Minibinder mutations against a Pirellulaceae DUF3750 protein

A phenylalanine sits between a proline and an arginine on a loop of the target, a DUF3750 domain-containing protein from Pirellulaceae. The starting design, a 63-residue minibinder, touches it with all three helices. All structures and binding effects here come from building and evaluating computer models, not from measurement.

Target sequence: MTAEAVTVELWAARLPGPFRFAEHCWLLIRRGDQCDRWEVWQDADFGGESWGHLHRNLMAPTAGIRNHPAYFLHRWCDHEAARIAIRTDAAPDSYPWCRTYRYVPGPNSNTFVQWCLEDRYRLSWRSVGAGYARRMRKDGSKQGWGKQ

Starting binder: MISLSTLLKALKYMFKIFKELRKDDDITDEFLKEVMRNFYDFFKKNFDDDDDDDDFEDFFFFI

Co-folded model of the target and the binder:
């Protein structure tokens, strides 16, 4: 309780150039004075702590993309934040696509964020690739094999 | 050289992305229009100013 006060925030920035219709999302996990930025990028093992395309603290918490500022989308506190944080902290071992990246149809940066959030928040349609995680959650028993 | 090959690479990526987006049944016509508007604006801008490299080169870095 006292040592596990945690807040999770969802942030985004628009992609540059012709892709400014789209968002790149990431999560901030705040525990006391600590803030961890979790995201996926196309570059693998680039900096910060990295597990393939998955990065922790590659960029400052509210750093945007080039000339596109970061913007806040949602915050979770209490029980929900703790659940998201536990899943996100386990991502290096449990996220299926640390070493696979395709902007469309996914898995991409928004695939990761939607995977962490499960059904707690539906990323906007600007978050290209977010639906990939939901499809794979359904397809954890293989697509169509028992559900026709 | 750099501008032509970069332009062709951009066209290939944009068409590939557009094709994949069209396969998604949840994508609205409104969103597809925005995608096409952004592509059109990008090419129109780069057709008028060949030195606008921050839009061109940045998107390849993030895609």
């Amino acid at each position: 309780m006292t040592a596990e006060a945690v807040t999770v925030e969802l942030w985004a920035a628009r992609l540059p150039g012709p892709f400014r219709f789209a968002e790149h999302c990431w999560l901030l996990i705040r525990r006391g004075d600590q803030c961890d930025r979790w995201e996926v990028w196309q570059d693998a093992d680039f900096g910060g702590e990295s597990w393939g395309h998955l990065h922790r603290n590659l960029m400052a918490p509210t750093a945007g993309i080039r000339n596109h500022p970061a913007y806040f989308l949602h915050r979770w506190c209490d029980h929900e934040a703790a659940r998201i944080a536990i899943r996100t902290d386990a991502a290096p071992d449990s996220y299926p696509w640390c070493r696979t990246y395709r902007y469309v149809p996914g898995p991409n940066s928004n695939t990761f964020v939607q995977w962490c959030l499960e059904d707690r928040y539906r990323l906007s349609w600007r978050s290209v690739g977010a639906g990939y995680a939901r499809r794979m959650r359904k397809d954890g028993s293989k697509q169509g094999w028992g559900k026709q | 050289m750099i501008s032509l090959s970069t332009l062709l690479k951009a066209l290939k990526y944009m068409f590939k992305i557009f094709k994949e987006l069209r396969k998604d049944d949840d994508i609205t016509d409104e969103f597809l229009k925005e995608v096409m508007r952004n592509f059109y604006d990008f090419f129109k801008k780069n057709f008028d100013d060949d030195d606008d490299d921050d839009d061109f080169e940045d998107f390849f870095f993030f895609i």

Each candidate mutates the incumbent, the best binder so far. The first carries M14K, at a helix 1 methionine with no steady target contact. Predicted binding is reduced. The model cannot place the variant reliably, and the contacts do not explain the loss.

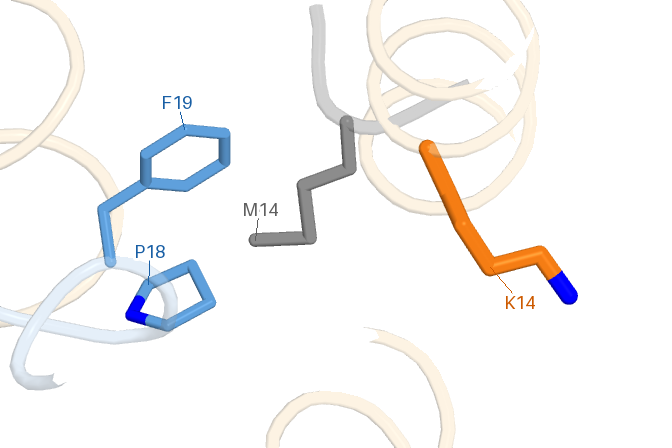
M14K near target P18 and F19, with the old side chain gray, the new one orange and target residues blue. These views use one predicted model apiece and draw its polar contacts as dashes; the text counts only contacts that most of the models share.

The next candidate combines I17N, E34D, F60Y and I63F. Binder I17 and I63 rest against target F19 and Y103, E34 pairs with target R126, and F60 grazes target Q42. In the model, the set seems unfavorable to binding. No dependable pose emerges; a polar asparagine among aromatic rings is one possible cause.

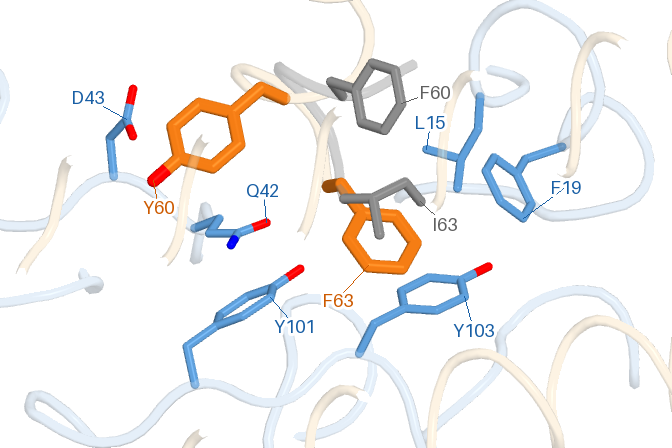
I63F and F60Y with target F19, Q42, Y101 and Y103.

L21V, F31I, N38R and D58W come together. The first three positions touch target F21, while binder D58 forms a salt bridge with target R66. The model suggests that they leave affinity lower than before. The binding geometry is uncertain, and no single mutation can be blamed.

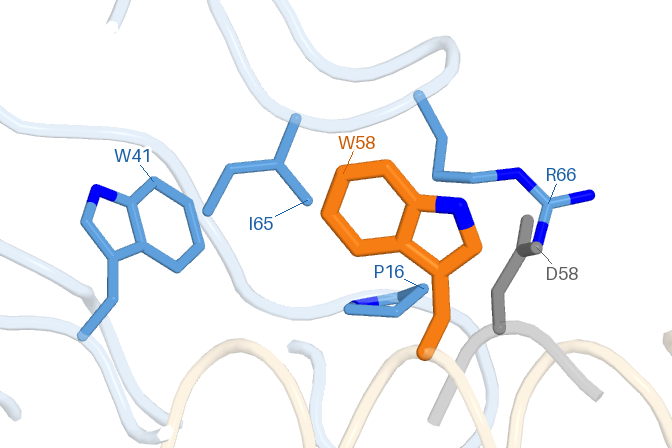
D58W with target P16, W41, I65 and R66.

E34K and D58Y replace the acids that pair with target R126 and R66. Following these mutations, computed binding is reduced. The complex is poorly defined, but losing negative charge beside arginines is a plausible cost.

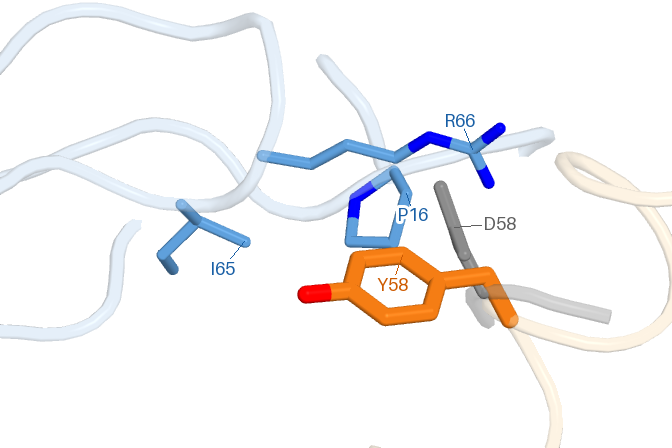
D58Y beside target P16, I65 and R66.

I17L alters a helix 1 side chain lying against target F19, Y103 and V104. The variant is predicted to bind worse, and it finds no convincing placement. Leucine is as large and about as hydrophobic as isoleucine, so the position of the branch may matter here.

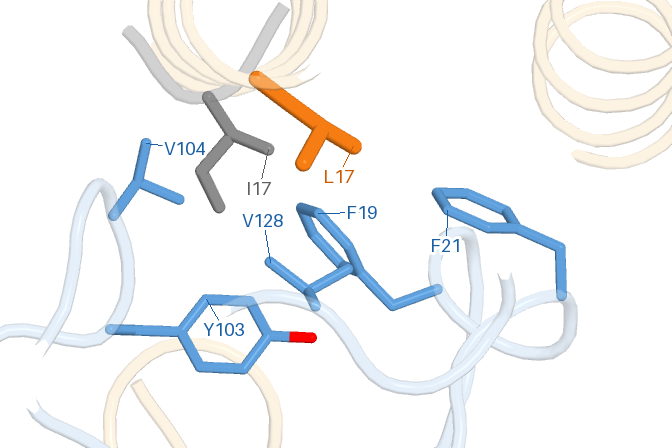
I17L among target F19, F21, Y103 and V104.

I17W and D58Y put aromatic rings at that same position and at the acid facing target R66. Affinity is estimated to be lower than the incumbent's. The new contacts are unresolved; crowding by tryptophan or the missing salt bridge could be responsible.

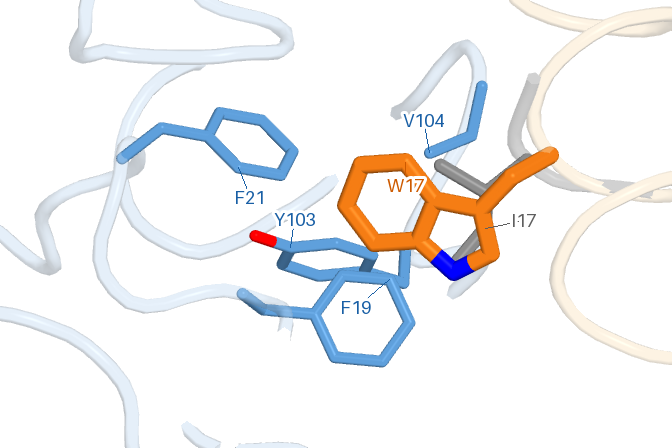
I17W with target F19, F21, Y103 and V104.

F42I replaces a helix 2 ring that covers target G17 and P18. Modelled binding after this mutation is reduced, with no reliable pose. A flat ring probably lies against glycine and proline better than a branched chain does.

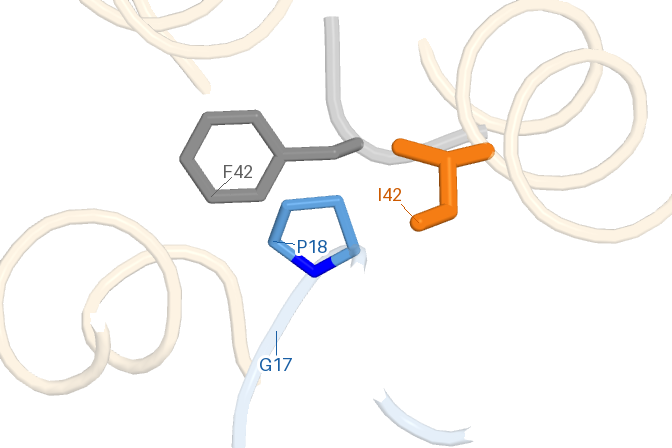
F42I next to target G17 and P18.

F62Y adds a hydroxyl to the helix 3 ring nestled among target P16, W41, I65 and R66. It seems favorable to predicted binding, and this candidate becomes the incumbent. Tyrosine keeps the same neighbors, while binder F59 gains contact with target G17 and binder F60 makes a backbone hydrogen bond to target Q42. The hydroxyl has no identified partner, so the benefit may come from how helix 3 settles.

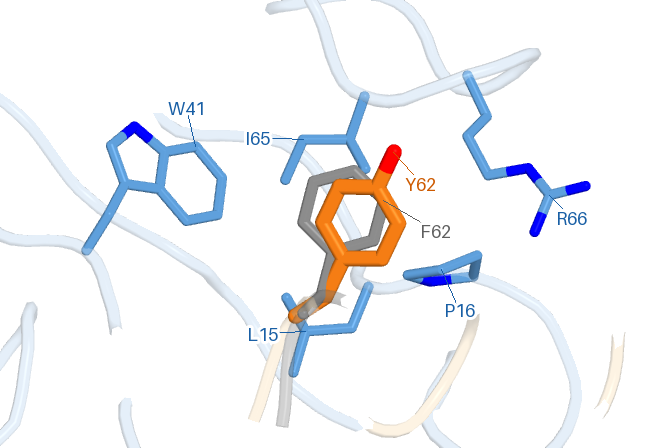
F62Y among target L15, P16, W41, I65 and R66.

E20Y and E34M remove two binder acids: E20 lies against target V104 and P105, and E34 touches target F21 and pairs with R126. The model suggests that affinity ends up far lower than before. No trustworthy complex results, though the loss of charge may matter on this arginine-rich surface.

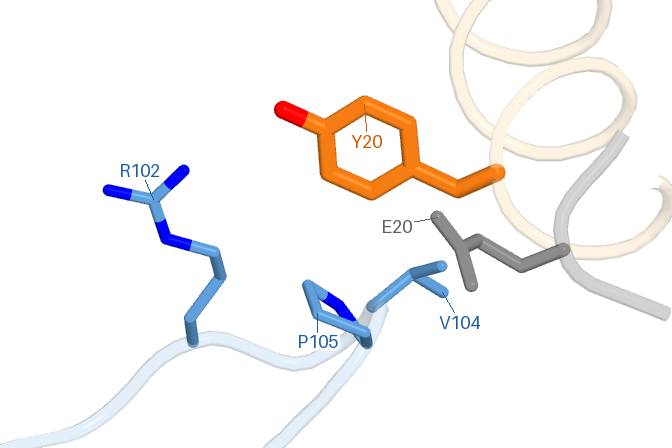
E20Y near target R102, V104 and P105.

I63F enlarges the binder's last residue, which touches target F19 and Y103 and has a backbone hydrogen bond to Q42. Following the mutation, predicted binding is reduced. F63 reaches target L15, F19, Y103 and V128, with backbone hydrogen bonds to Y101 and S109, but binder positions 60 and 63 lose their bonds to target Q42. Repositioning the tail may cost more than the added packing returns.

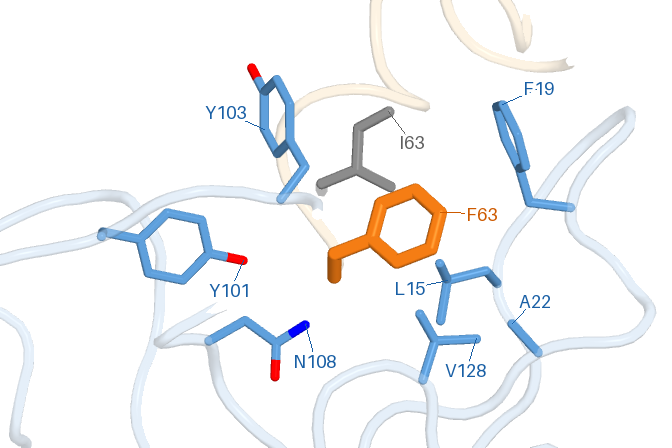
I63F with target L15, F19, Y101, Y103 and V128.

Another candidate carries I17L, I27V, N38D and F42L. Binder I17 contacts the aromatic patch around target F19, I27 meets target W125, N38 hydrogen bonds to target R20, and F42 covers target P18. The variant is expected to bind far worse, and its position is uncertain. I17L, already unfavorable alone, probably contributes.

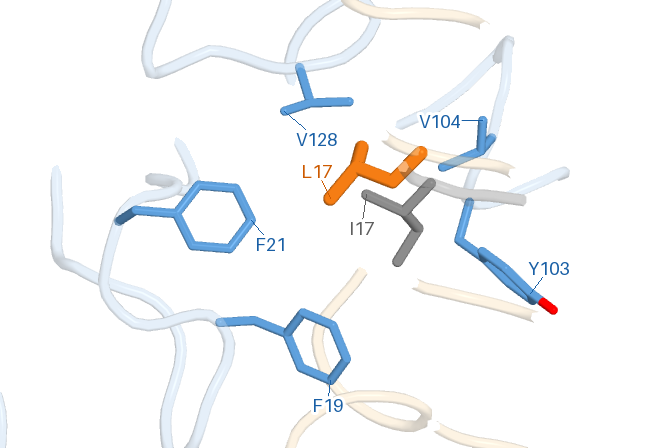
I17L beside target F19, F21, Y103, V104 and V128.

E20N shortens and neutralizes the side chain resting on target V104 and P105. Affinity is estimated to be far lower than the incumbent's. There is no credible pose to inspect, but this single mutation suggests that glutamate's reach, charge or greater helix-forming tendency matters.

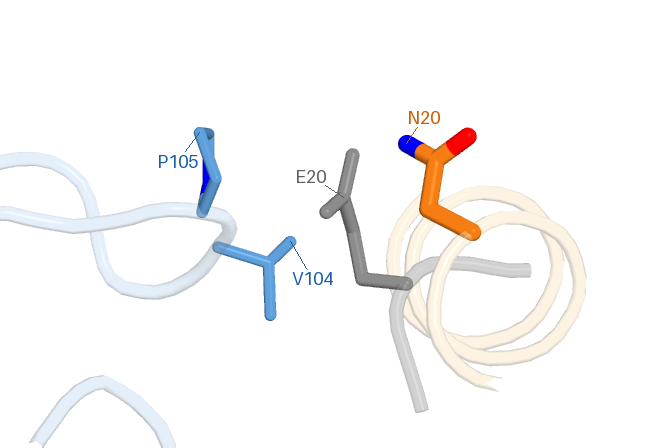
E20N, laid onto the earlier design's pose, with target V104 and P105.

E20L, F31N, V35I and F42Y are tried together. Besides E20, they replace binder F31, against target F21, W125 and R126; V35, against target F21; and F42, against target P18. Computed binding afterward is greatly reduced. The arrangement is unresolved, and the preceding candidate makes the loss of E20 a likely contributor.

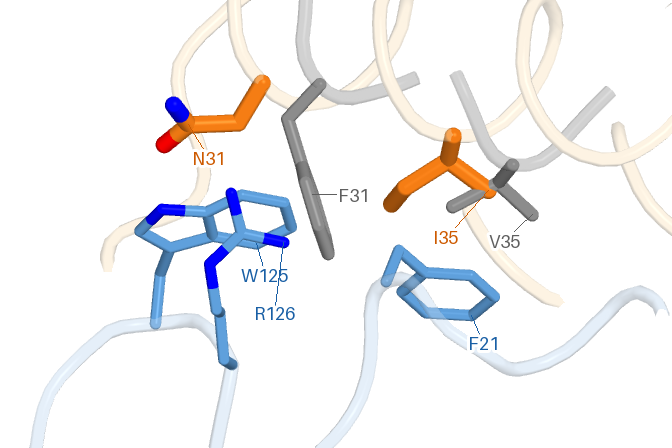
F31N and V35I with target F21, W125 and R126.

E34Q, F42W, F59M and Y62V change the acid paired with target R126 and the binder rings lying along target P16 to F19, with Y62 also reaching target W41 and I65. The combination seems strongly unfavorable to modelled binding. It yields no clear complex; stripping aromatic surface from helix 3 may be part of the reason.

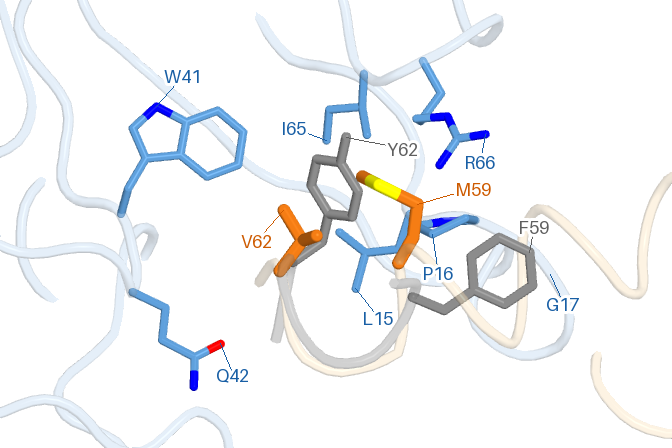
Y62V and F59M with target P16, G17, W41, I65 and R66.

K16I, N38R, F42L and I63E follow. The old residues touch, respectively, target V104, R20 and F21, P18, and F19 and Y103. The model suggests that this leaves affinity much lower, and it settles on no pose. An arginine beside target R20 and an acid in a hydrophobic patch are both plausible liabilities.

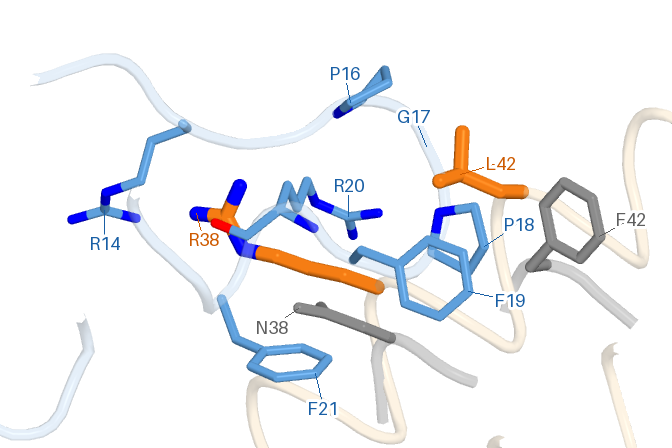
N38R and F42L, laid onto the earlier design's pose, with target P18, F19, R20 and F21.

F31N and N38S shrink two helix 2 residues. Binder F31 lies against target F21, W125 and R126, while N38 touches target F21 and hydrogen bonds to R20. Following the pair, predicted binding is greatly enhanced, and both join F62Y in the incumbent. N31 touches and hydrogen bonds to target W125, and S38 stays against target R20 with a backbone hydrogen bond.

Helix 1 contacts shift too: binder Y13 gains target F19 and Y103, and L21 gains target W125, while I17 leaves target Y103 and V104 and M14 leaves target P18. Smaller side chains may let the helices reseat. Neither mutation is tested alone, and F31N also appears in an earlier losing combination, so the credit belongs to the pair.

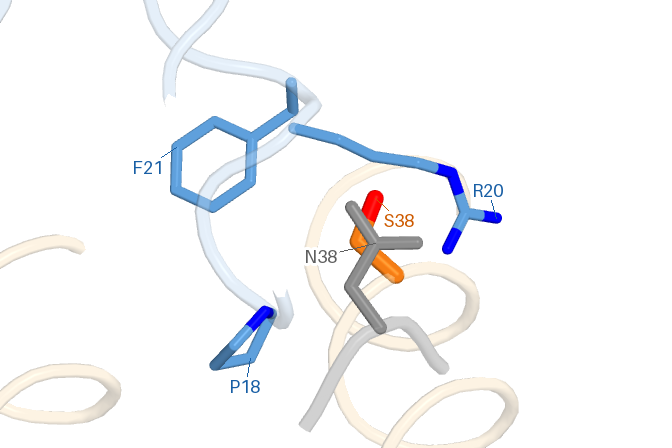
N38S beside target P18, R20 and F21.

F59Y adds a hydroxyl to the ring lying on target P16, P18 and F19. The variant is predicted to bind about equally, so the incumbent stays. Y59 adds target G17, while binder D24 gains a salt bridge to target R122 and loses one to R135. Such exchanges may roughly cancel.

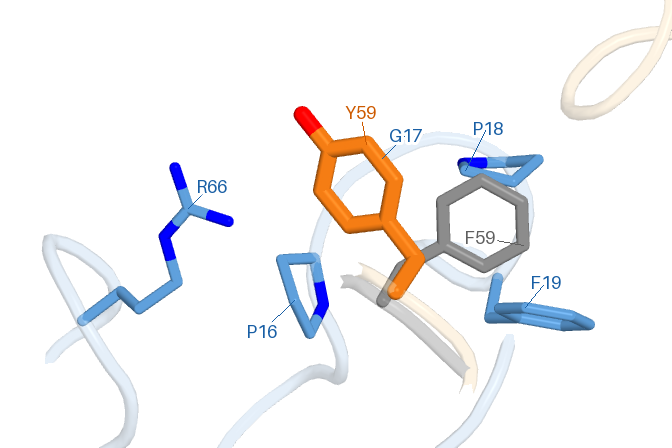
F59Y with target P16, G17, P18, F19 and R66.

The next candidate combines D24E, F42Y, F59Y and F60V. Binder D24 pairs with target R134 and R135, F42 and F59 both touch target P18, and F60 has a backbone hydrogen bond to target Q42. Affinity is estimated to be higher than the incumbent's, and all four mutations are kept.

E24 forms salt bridges with target R122, R134 and R135, perhaps helped by its longer reach. Y42 still covers target G17 and P18, Y59 meets target P16, G17, F19 and R66, and V60 sits against target F19 and Y103. Binder F43 and F56 gain target P18, although N31 loses its hydrogen bond to target W125. Better charge pairing and fuller cover of the loop may both contribute, but their shares cannot be separated.

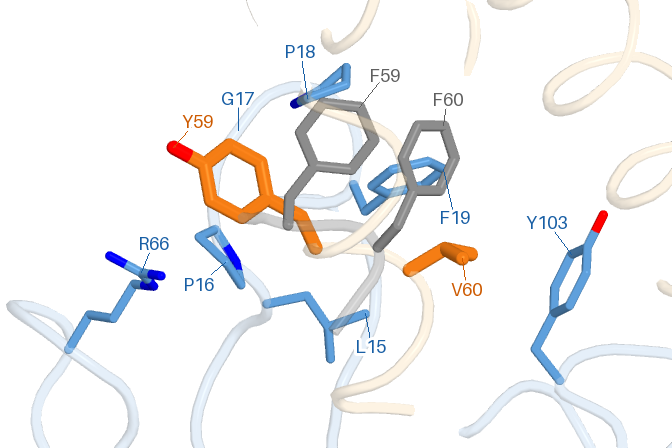
F59Y and F60V with target P16, G17, F19, R66 and Y103.

I63F is tried on this incumbent, where the isoleucine touches target L15 and N108 and has a backbone hydrogen bond to Y101. Predicted binding is essentially unchanged, and isoleucine stays. F63 contacts target L15, F19, A22, Y103 and V128 and adds a backbone hydrogen bond to S109, while binder F43 loses target P18. Again the wider contact brings no gain, for reasons the contacts leave unclear.

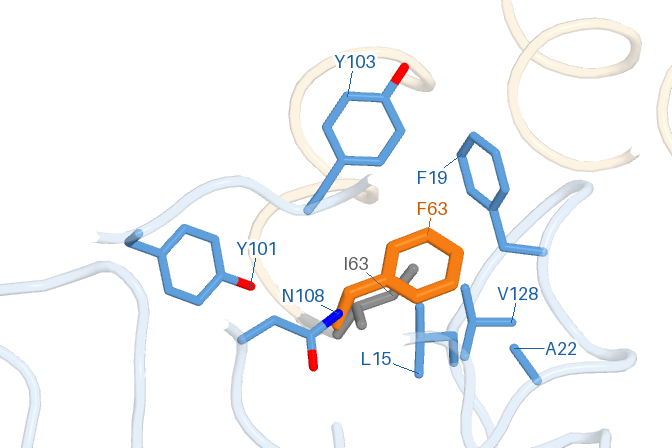
I63F among target L15, F19, A22, Y101, Y103 and V128.

The best design overall carries D24E, F31N, N38S, F42Y, F59Y, F60V and F62Y. It is predicted to bind far better than the start, with a confidently modelled interface.

Final binder: MISLSTLLKALKYMFKIFKELRKEDDITDENLKEVMRSFYDYFKKNFDDDDDDDDFEDYVFYI

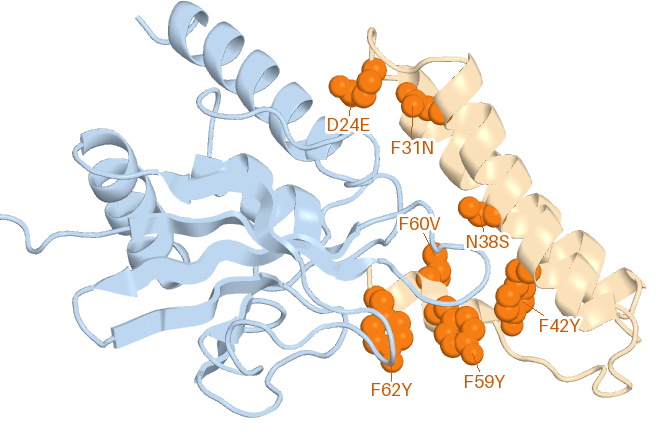
The final complex, with the target pale blue, the binder pale orange and side chains that differ from the start as orange spheres.

The predictions favor a binder that wraps the target loop from P16 to F21 in hydrophobic and aromatic side chains. Binder Y13, I17, F39, F56 and V60 surround target F19, tyrosines at 42 and 59 lie along the loop's glycine and prolines, and a tyrosine at 62 fits beside target W41 and I65. Small polar residues at binder 31 and 38 are favored as a pair. Around this core, acids meet the target's arginines: binder E20 and E24 at target R135, E24 and D26 at target R122, E34 at target R126, and D41 at target R20.

The predictions argue against replacing binder E20 or I17, putting lysine at 14, or trading the ring at 42 for a branched chain. Phenylalanine at 63 offers no advantage. Changes to binder E34 and D58 also deserve caution, though they appear only in combinations.